Mutating a nanobody against mRNA interferase RelE/StbE

The target is the mRNA interferase RelE/StbE from Bacillota, possibly one domain of it: MDKVYNVYWSQTALDELAGILAYPPEVKERIYLESFKRLSYTPTLTAKRIRFGKLEGYWARLGLYQVILVFEVDEDKSVIWIDGIKHKRENVYWKK

The starting nanobody, numbered sequentially along its chain, is: EVQLVESGGGLVQPGGSLRLSCAASGRRLGIYKMGWFRQAPGQEREFVALILLVFGKTDYSDSAKGRFTISRDNAKNTVYLQMNSLKPEDTGVYFCAAALKYDSDWDYWGQGTQVTVSS

Co-folded model of the target and the binder:
């Protein structure tokens, strides 16, 4: 049986979600709620490791409505922190 | 590890207004919802209002509808309860509460602020 993770959003990630001006509140709520299911099981299966910048070592994975969820995994505590979210069109997680 | 600090309580005459504030602090914790509860002496704590912090959805008890408004400061983890047309039955200790996830009960509580409505 695959490991189950407890998923949490950081305040930074919540602020970034709120800042996606293209989406109405209802869409943002669906992204938020669906993220818990999406990341509870096999969170890195379709994720890419971020290789540089402030979030180096974090994971990036596609979420609902073309957003990218940026998260870290604490394997010892079976915890995932969603630390960032961007619309796919935004220039990505590295500063350059 | 969320701390909630209420302020703004006091003594007010019937028909008056008060604005309560609740500031949340903590490391790295995203708060899904915040709310207000109140408790009169000898009574059970009762729900007053809530707001989903990112999404702005609100809900109110029947006694609060039309008189109270919950809102948030978009830049901060701070919520407000604007209480208008206050009545003596609104008297009690008002508690701020927070939950970190959509399926959580209220995990964190403030110490409360006293609201007294009397002539």
């Amino acid at each position: 049986m695959d490991k189950v993770y407890n998923v949490y959003w950081s305040q930074t990630a919540l602020d970034e979600l709120a800042g996606i001006l293209a989406y109405p509140p209802e869409v943002k709520e669906r992204i938020y709620l669906e993220s818990f299911k999406r990341l509870s099981y096999t969170p890195t299966l379709t994720a890419k490791r971020i290789r540089f910048g402030k979030l180096e070592g974090y994971w990036a994975r596609l979420g609902l409505y073309q957003v990218i969820l940026v998260f870290e995994v604490d394997e010892d505590k079976s915890v995932i922190w969603i630390d960032g979210i961007k619309h796919k069109r935004e220039n990505v997680y590295w500063k350059k | 590890e969320v701390q909630l600090v209420e302020s703004g309580g006091g003594l007010v005459q019937p028909g008056g207004s008060l604005r309560l504030s609740c500031a949340a602090s903590g490391r790295r914790l995203g708060i899904y919802k915040m709310g207000w509860f109140r408790q009169a002496p000898g009574q059970e704590r009762e729900f007053v209002a809530l707001i989903l912090l990112v999404f702005g959805k609100t809900d109110y008890s029947d006694s609060a509808k039309g008189r109270f408004t919950i809102s948030r400061d978009n830049a901060k983890n701070t919520v407000y309860l604007q209480m208008n047309s206050l009545k003596p039955e609104d008297t009690g200790v008002y508690f701020c509460a927070a939950a970190l996830k959509y399926d959580s009960d209220w995990d964190y509580w403030g110490q409360g602020t006293q609201v007294t409505v009397s002539s």

All structures and outcomes here come from computed predictions of the interface, and no affinity is measured.

What happens if we mutate the binder's tyrosine 102 to leucine, in CDR3, where it packs against target Leu33 and Phe36? The modelled interaction gets weaker, and the starting design remains the template, our best design so far. The candidate has no reliable pose, perhaps because leucine cannot cover this hydrophobic helix surface as a ring does.

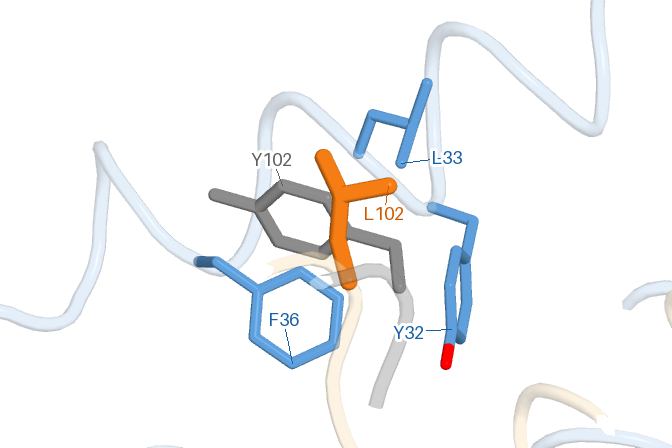
Tyrosine 102 to leucine beside target Tyr32, Leu33 and Phe36, with the old side chain gray, the new one orange and target residues blue. Throughout, dashed lines are the polar contacts of just the one model drawn; only those that persist from model to model count as bonds in the text.

How about leucine 52 to alanine, at a CDR2 position that just grazes target Glu29? The modelled interaction is essentially unchanged, so the template stays. Ala52 makes no lasting contact, suggesting that the leucine contributes little.

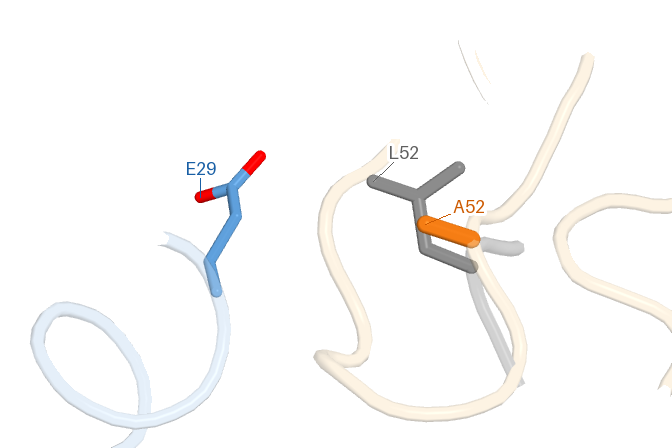
Leucine 52 to alanine beside target Glu29.

What follows from two CDR1 mutations, glycine 30 to tyrosine and tyrosine 32 to valine? Gly30 brushes target Trp9, Ser10, Gln11 and Leu14, while the binder's Tyr32 packs on the target's own Tyr32. Together they weaken the modelled interaction and are dropped. No dependable pose emerges, and either crowding at 30 or the missing ring at 32 could be responsible.

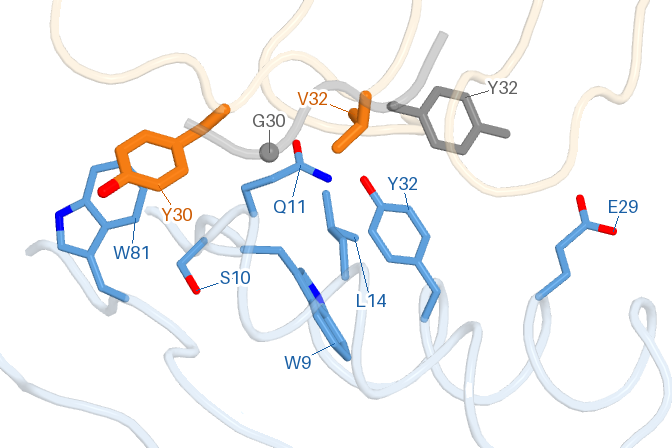
Glycine 30 to tyrosine and tyrosine 32 to valine, with target residues including Trp9, Gln11 and Tyr32.

And glycine 30 to tryptophan alone, beside that same target stretch? The modelled interaction is weaker than the template's. The candidate's placement is uncertain, plausibly because the bulky ring has nowhere to go.

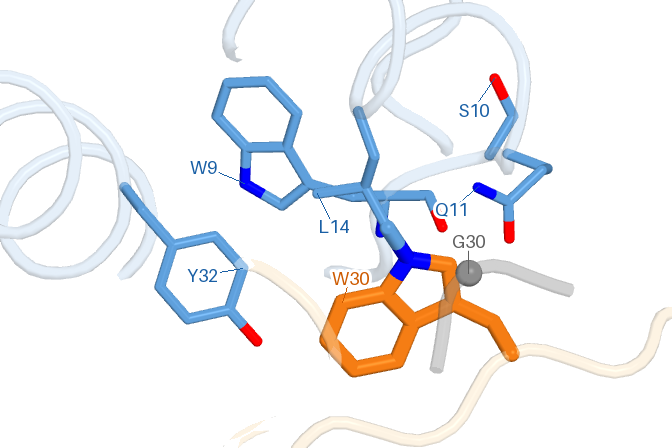
Glycine 30 to tryptophan near target Trp9, Ser10, Gln11 and Leu14.

What does phenylalanine 55 to proline do in CDR2, where the ring rests on target Lys28, Glu29 and Tyr32? The modelled interaction holds about level, and the template is kept. Pro55 packs on target Pro25 and Glu29, while binder Val54 loses target Leu14. The ring appears dispensable.

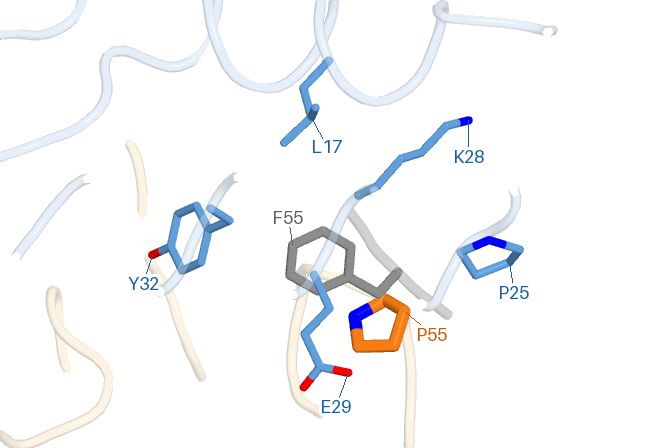
Phenylalanine 55 to proline near target Pro25, Lys28, Glu29 and Tyr32.

Where does leucine 29 to methionine lead, given that this CDR1 leucine only skims target Trp9 and Gln11? The modelled interaction gets stronger, and this candidate becomes the template. Met29 packs on target Trp81, probably helped by its longer, flexible side chain. Binder Arg28 also gains a backbone hydrogen bond with target Gln11, and binder Lys101 bonds to the backbone of target Val7.

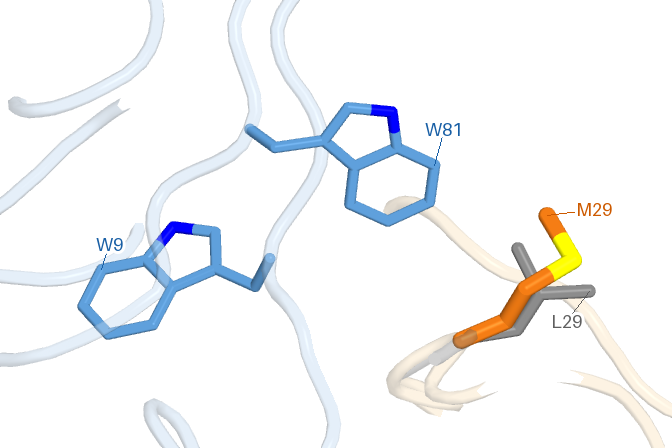
Leucine 29 to methionine beside target Trp9 and Trp81.

What of leucine 100 to isoleucine in CDR3? Leu100 packs on target Tyr8 and hydrogen-bonds through its backbone to target Tyr32. A stronger modelled interaction results, so Ile100 joins the template. It keeps the Tyr8 packing but loses the hydrogen bond, so the contacts do not explain the gain.

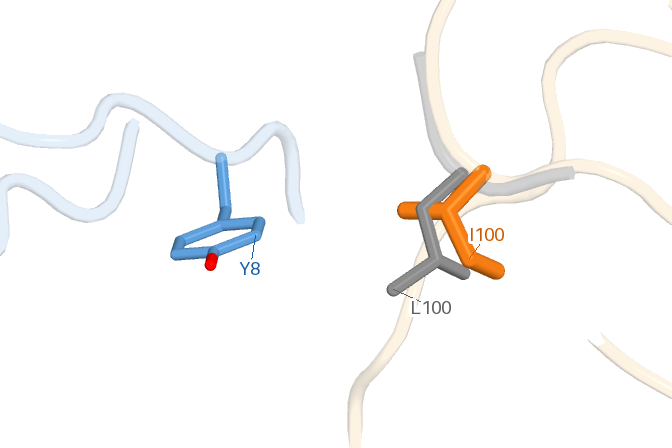
Leucine 100 to isoleucine beside target Tyr8.

How does arginine 28 to lysine fare with phenylalanine 55 to leucine? In CDR1, Arg28 forms salt bridges with target Glu72 and Asp83, packs on Trp81 and bonds to the Gln11 backbone; Phe55 still lies on Lys28, Glu29 and Tyr32. The modelled interaction weakens, and neither mutation is kept. Lys28 of the binder adds packing on target Ser10 but loses Asp83, while Leu55 shifts to Pro25 and Glu29. Arginine's broader charged group may span the acids better, though this pairing cannot isolate the cause.

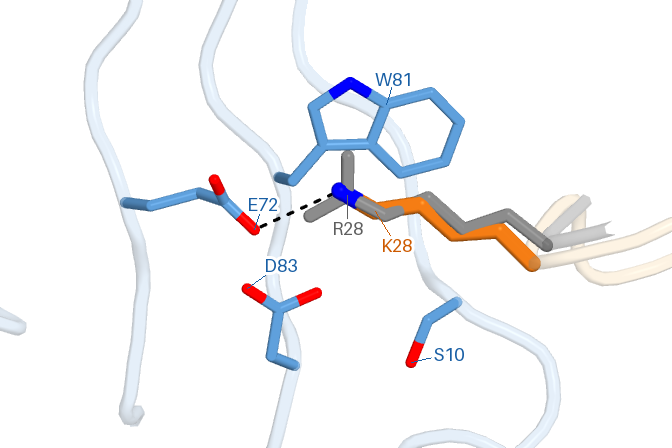
Arginine 28 to lysine near target Ser10, Glu72, Trp81 and Asp83.

What if glycine 30 to tyrosine comes with phenylalanine 55 to lysine? Gly30 now shares a backbone hydrogen bond with target Trp9, and Phe55 has its usual partners. The modelled interaction gets much weaker, leaving the template in place. There is no trustworthy pose. The earlier tryptophan result casts suspicion on bulk at 30, although Lys55 may contribute.

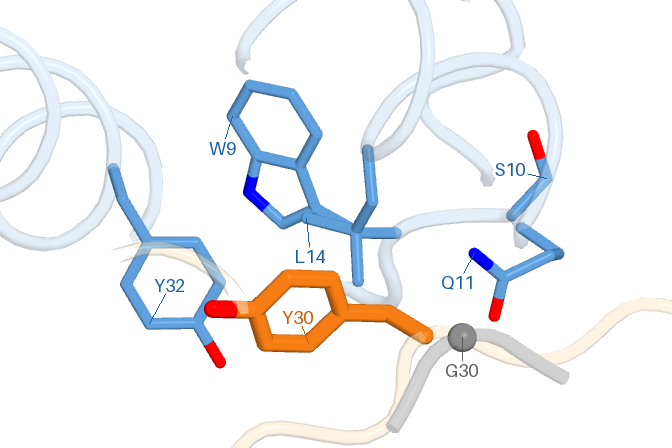
Glycine 30 to tyrosine, laid onto the earlier design's pose, near target Trp9, Ser10, Gln11 and Leu14.

What comes of glycine 30 to arginine, at that same backbone contact with target Trp9? This candidate's modelled interaction is far weaker, and it is set aside. It finds no convincing pose, so even a flexible side chain seems hard to accommodate.

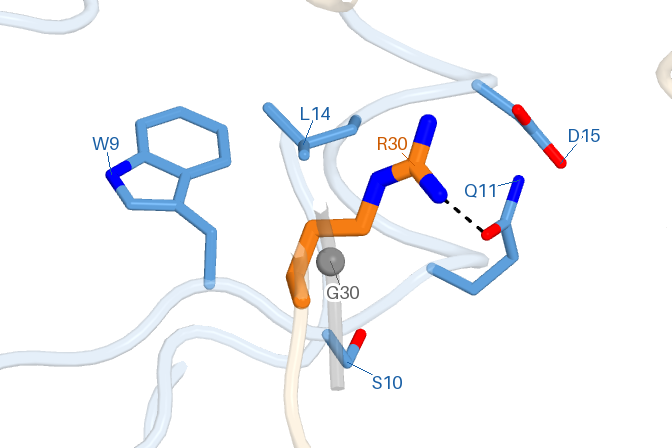
Glycine 30 to arginine near target Trp9, Gln11, Leu14 and Asp15.

How do phenylalanine 55 to serine and lysine 101 to arginine act together? Phe55 covers target Lys28, Glu29 and Tyr32, while Lys101 in CDR3 packs on Tyr8 and Phe36 and bonds to the Val7 backbone. The modelled interaction strengthens, and both enter the template. Arg101 keeps the lysine's contacts. Ser55 packs on target Pro25 and Glu29 and hydrogen-bonds to Glu29, which binder Tyr32 now also touches and bonds to. Binder Val54 trades target Leu14 for Lys28. Hydroxyl groups may suit the acidic Glu29, but neither mutation can be credited alone.

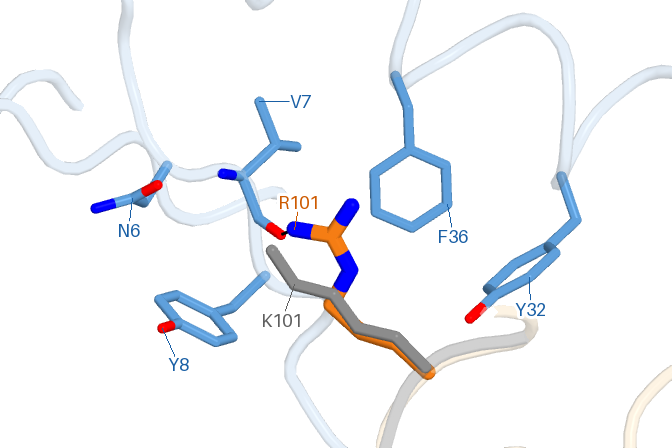
Lysine 101 to arginine near target Val7, Tyr8, Tyr32 and Phe36.

What about glycine 30 to serine, where the backbone still bonds to target Trp9? The modelled interaction becomes much weaker, so glycine stays. Ser30 keeps that bond, adds another to the Trp9 backbone and packs on Trp9, Gln11 and Leu14. These contacts do not account for the loss; the site may need glycine's close approach or its backbone freedom.

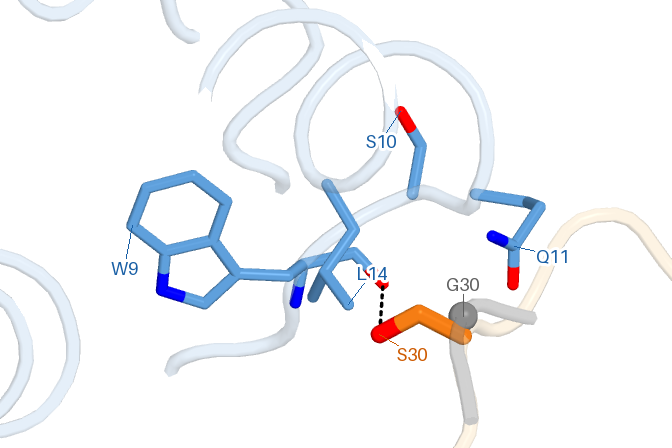
Glycine 30 to serine near target Trp9, Ser10, Gln11 and Leu14.

What results from serine 55 to phenylalanine plus tyrosine 102 to valine? Ser55 engages target Pro25 and Glu29; Tyr102 packs on target Tyr32, Leu33 and Phe36, with its backbone bonded to that Tyr32. The pair greatly weakens the modelled interaction and is discarded. Phe55 regains its old contacts, binder Val54 returns to target Leu14, and the hydrogen bonds to Glu29 vanish. Val102 loses Phe36 and the backbone bond. Either site could matter.

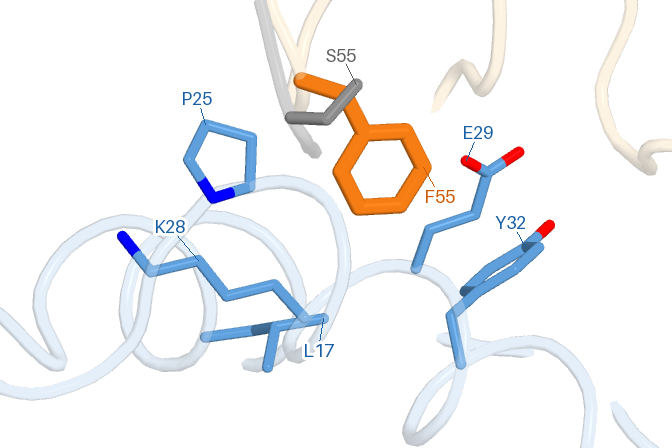
Serine 55 to phenylalanine near target Pro25, Lys28, Glu29 and Tyr32.

And tyrosine 32 to isoleucine with tyrosine 102 to valine? Binder Tyr32 bonds to target Glu29 and packs on it and target Tyr32, while Tyr102 covers Tyr32, Leu33 and Phe36. The modelled interaction falls far below the template's. No pose is credible, perhaps because both rings have left the same target helix.

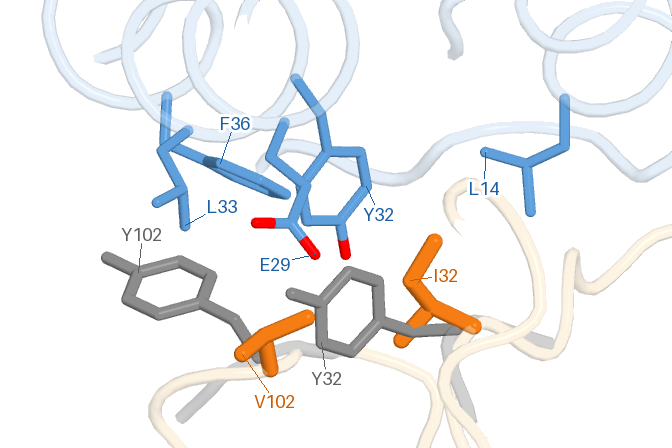
Tyrosine 32 to isoleucine and tyrosine 102 to valine near target Glu29, Tyr32, Leu33 and Phe36.

What does tyrosine 102 to valine do by itself at that patch? The modelled interaction is much weaker, and Tyr102 stays. Val102 reaches only target Leu33, though the backbone of binder Ile100 picks up a bond to target Tyr32. Lost aromatic packing is the likely reason, and this mutation could suffice to explain both preceding outcomes.

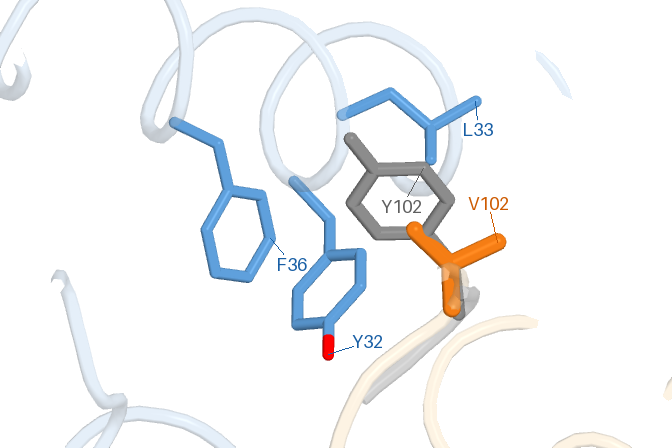
Tyrosine 102 to valine beside target Tyr32, Leu33 and Phe36.

How does a candidate with isoleucine 31 to threonine and leucine 53 to tryptophan compare? Ile31 in CDR1 bonds through its backbone to target Gln11, and Leu53 in CDR2 hardly reaches target Ala18. The modelled interaction gets stronger, and both are carried forward. Thr31 keeps the backbone bond, and Trp53 hydrogen-bonds to target Asp15, which loses its salt bridge with binder Arg72. Tryptophan's ring NH may suit that acid, but the mutations' separate effects are unknown.

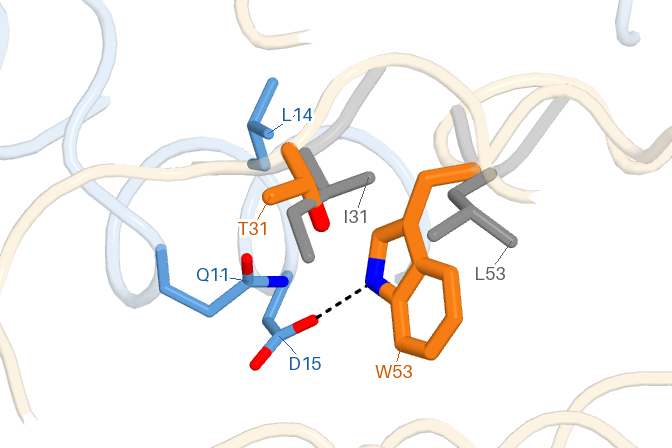
Isoleucine 31 to threonine and leucine 53 to tryptophan near target Gln11, Leu14 and Asp15.

That candidate is the best overall, carrying Met29, Thr31, Trp53, Ser55, Ile100 and Arg101. Its modelled interaction is far stronger than the starting design's, with moderate confidence in the predicted interface. Its sequence is: EVQLVESGGGLVQPGGSLRLSCAASGRRMGTYKMGWFRQAPGQEREFVALILWVSGKTDYSDSAKGRFTISRDNAKNTVYLQMNSLKPEDTGVYFCAAAIRYDSDWDYWGQGTQVTVSS

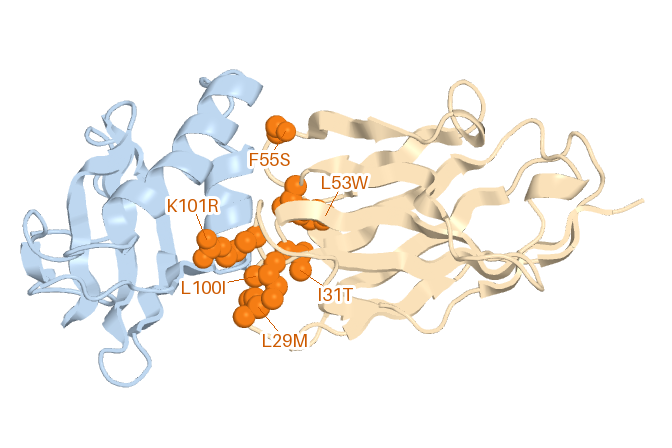
The final complex, with the target pale blue, the binder pale orange and side chains that differ from the start as orange spheres.

For this target, the predictions favor a CDR1 lying close along Trp9 and Gln11, with glycine at binder position 30, methionine at 29 against target Trp81, and probably arginine at 28 for Glu72 and Asp83. In CDR3 they favor tyrosine at 102 over target Tyr32, Leu33 and Phe36, isoleucine at 100 against Tyr8, and a long basic side chain at 101 across Tyr8 and Phe36.

More tentatively, they favor hydrogen-bond donors facing the target's acids: binder Tyr32 and Ser55 for Glu29, and Trp53 and framework Asn74 for Asp15. Position 52 tolerates alanine, and 55 needs no ring. The changes to avoid are adding a side chain at 30, even one that makes extra contacts, and replacing the ring at 102 with a smaller aliphatic group.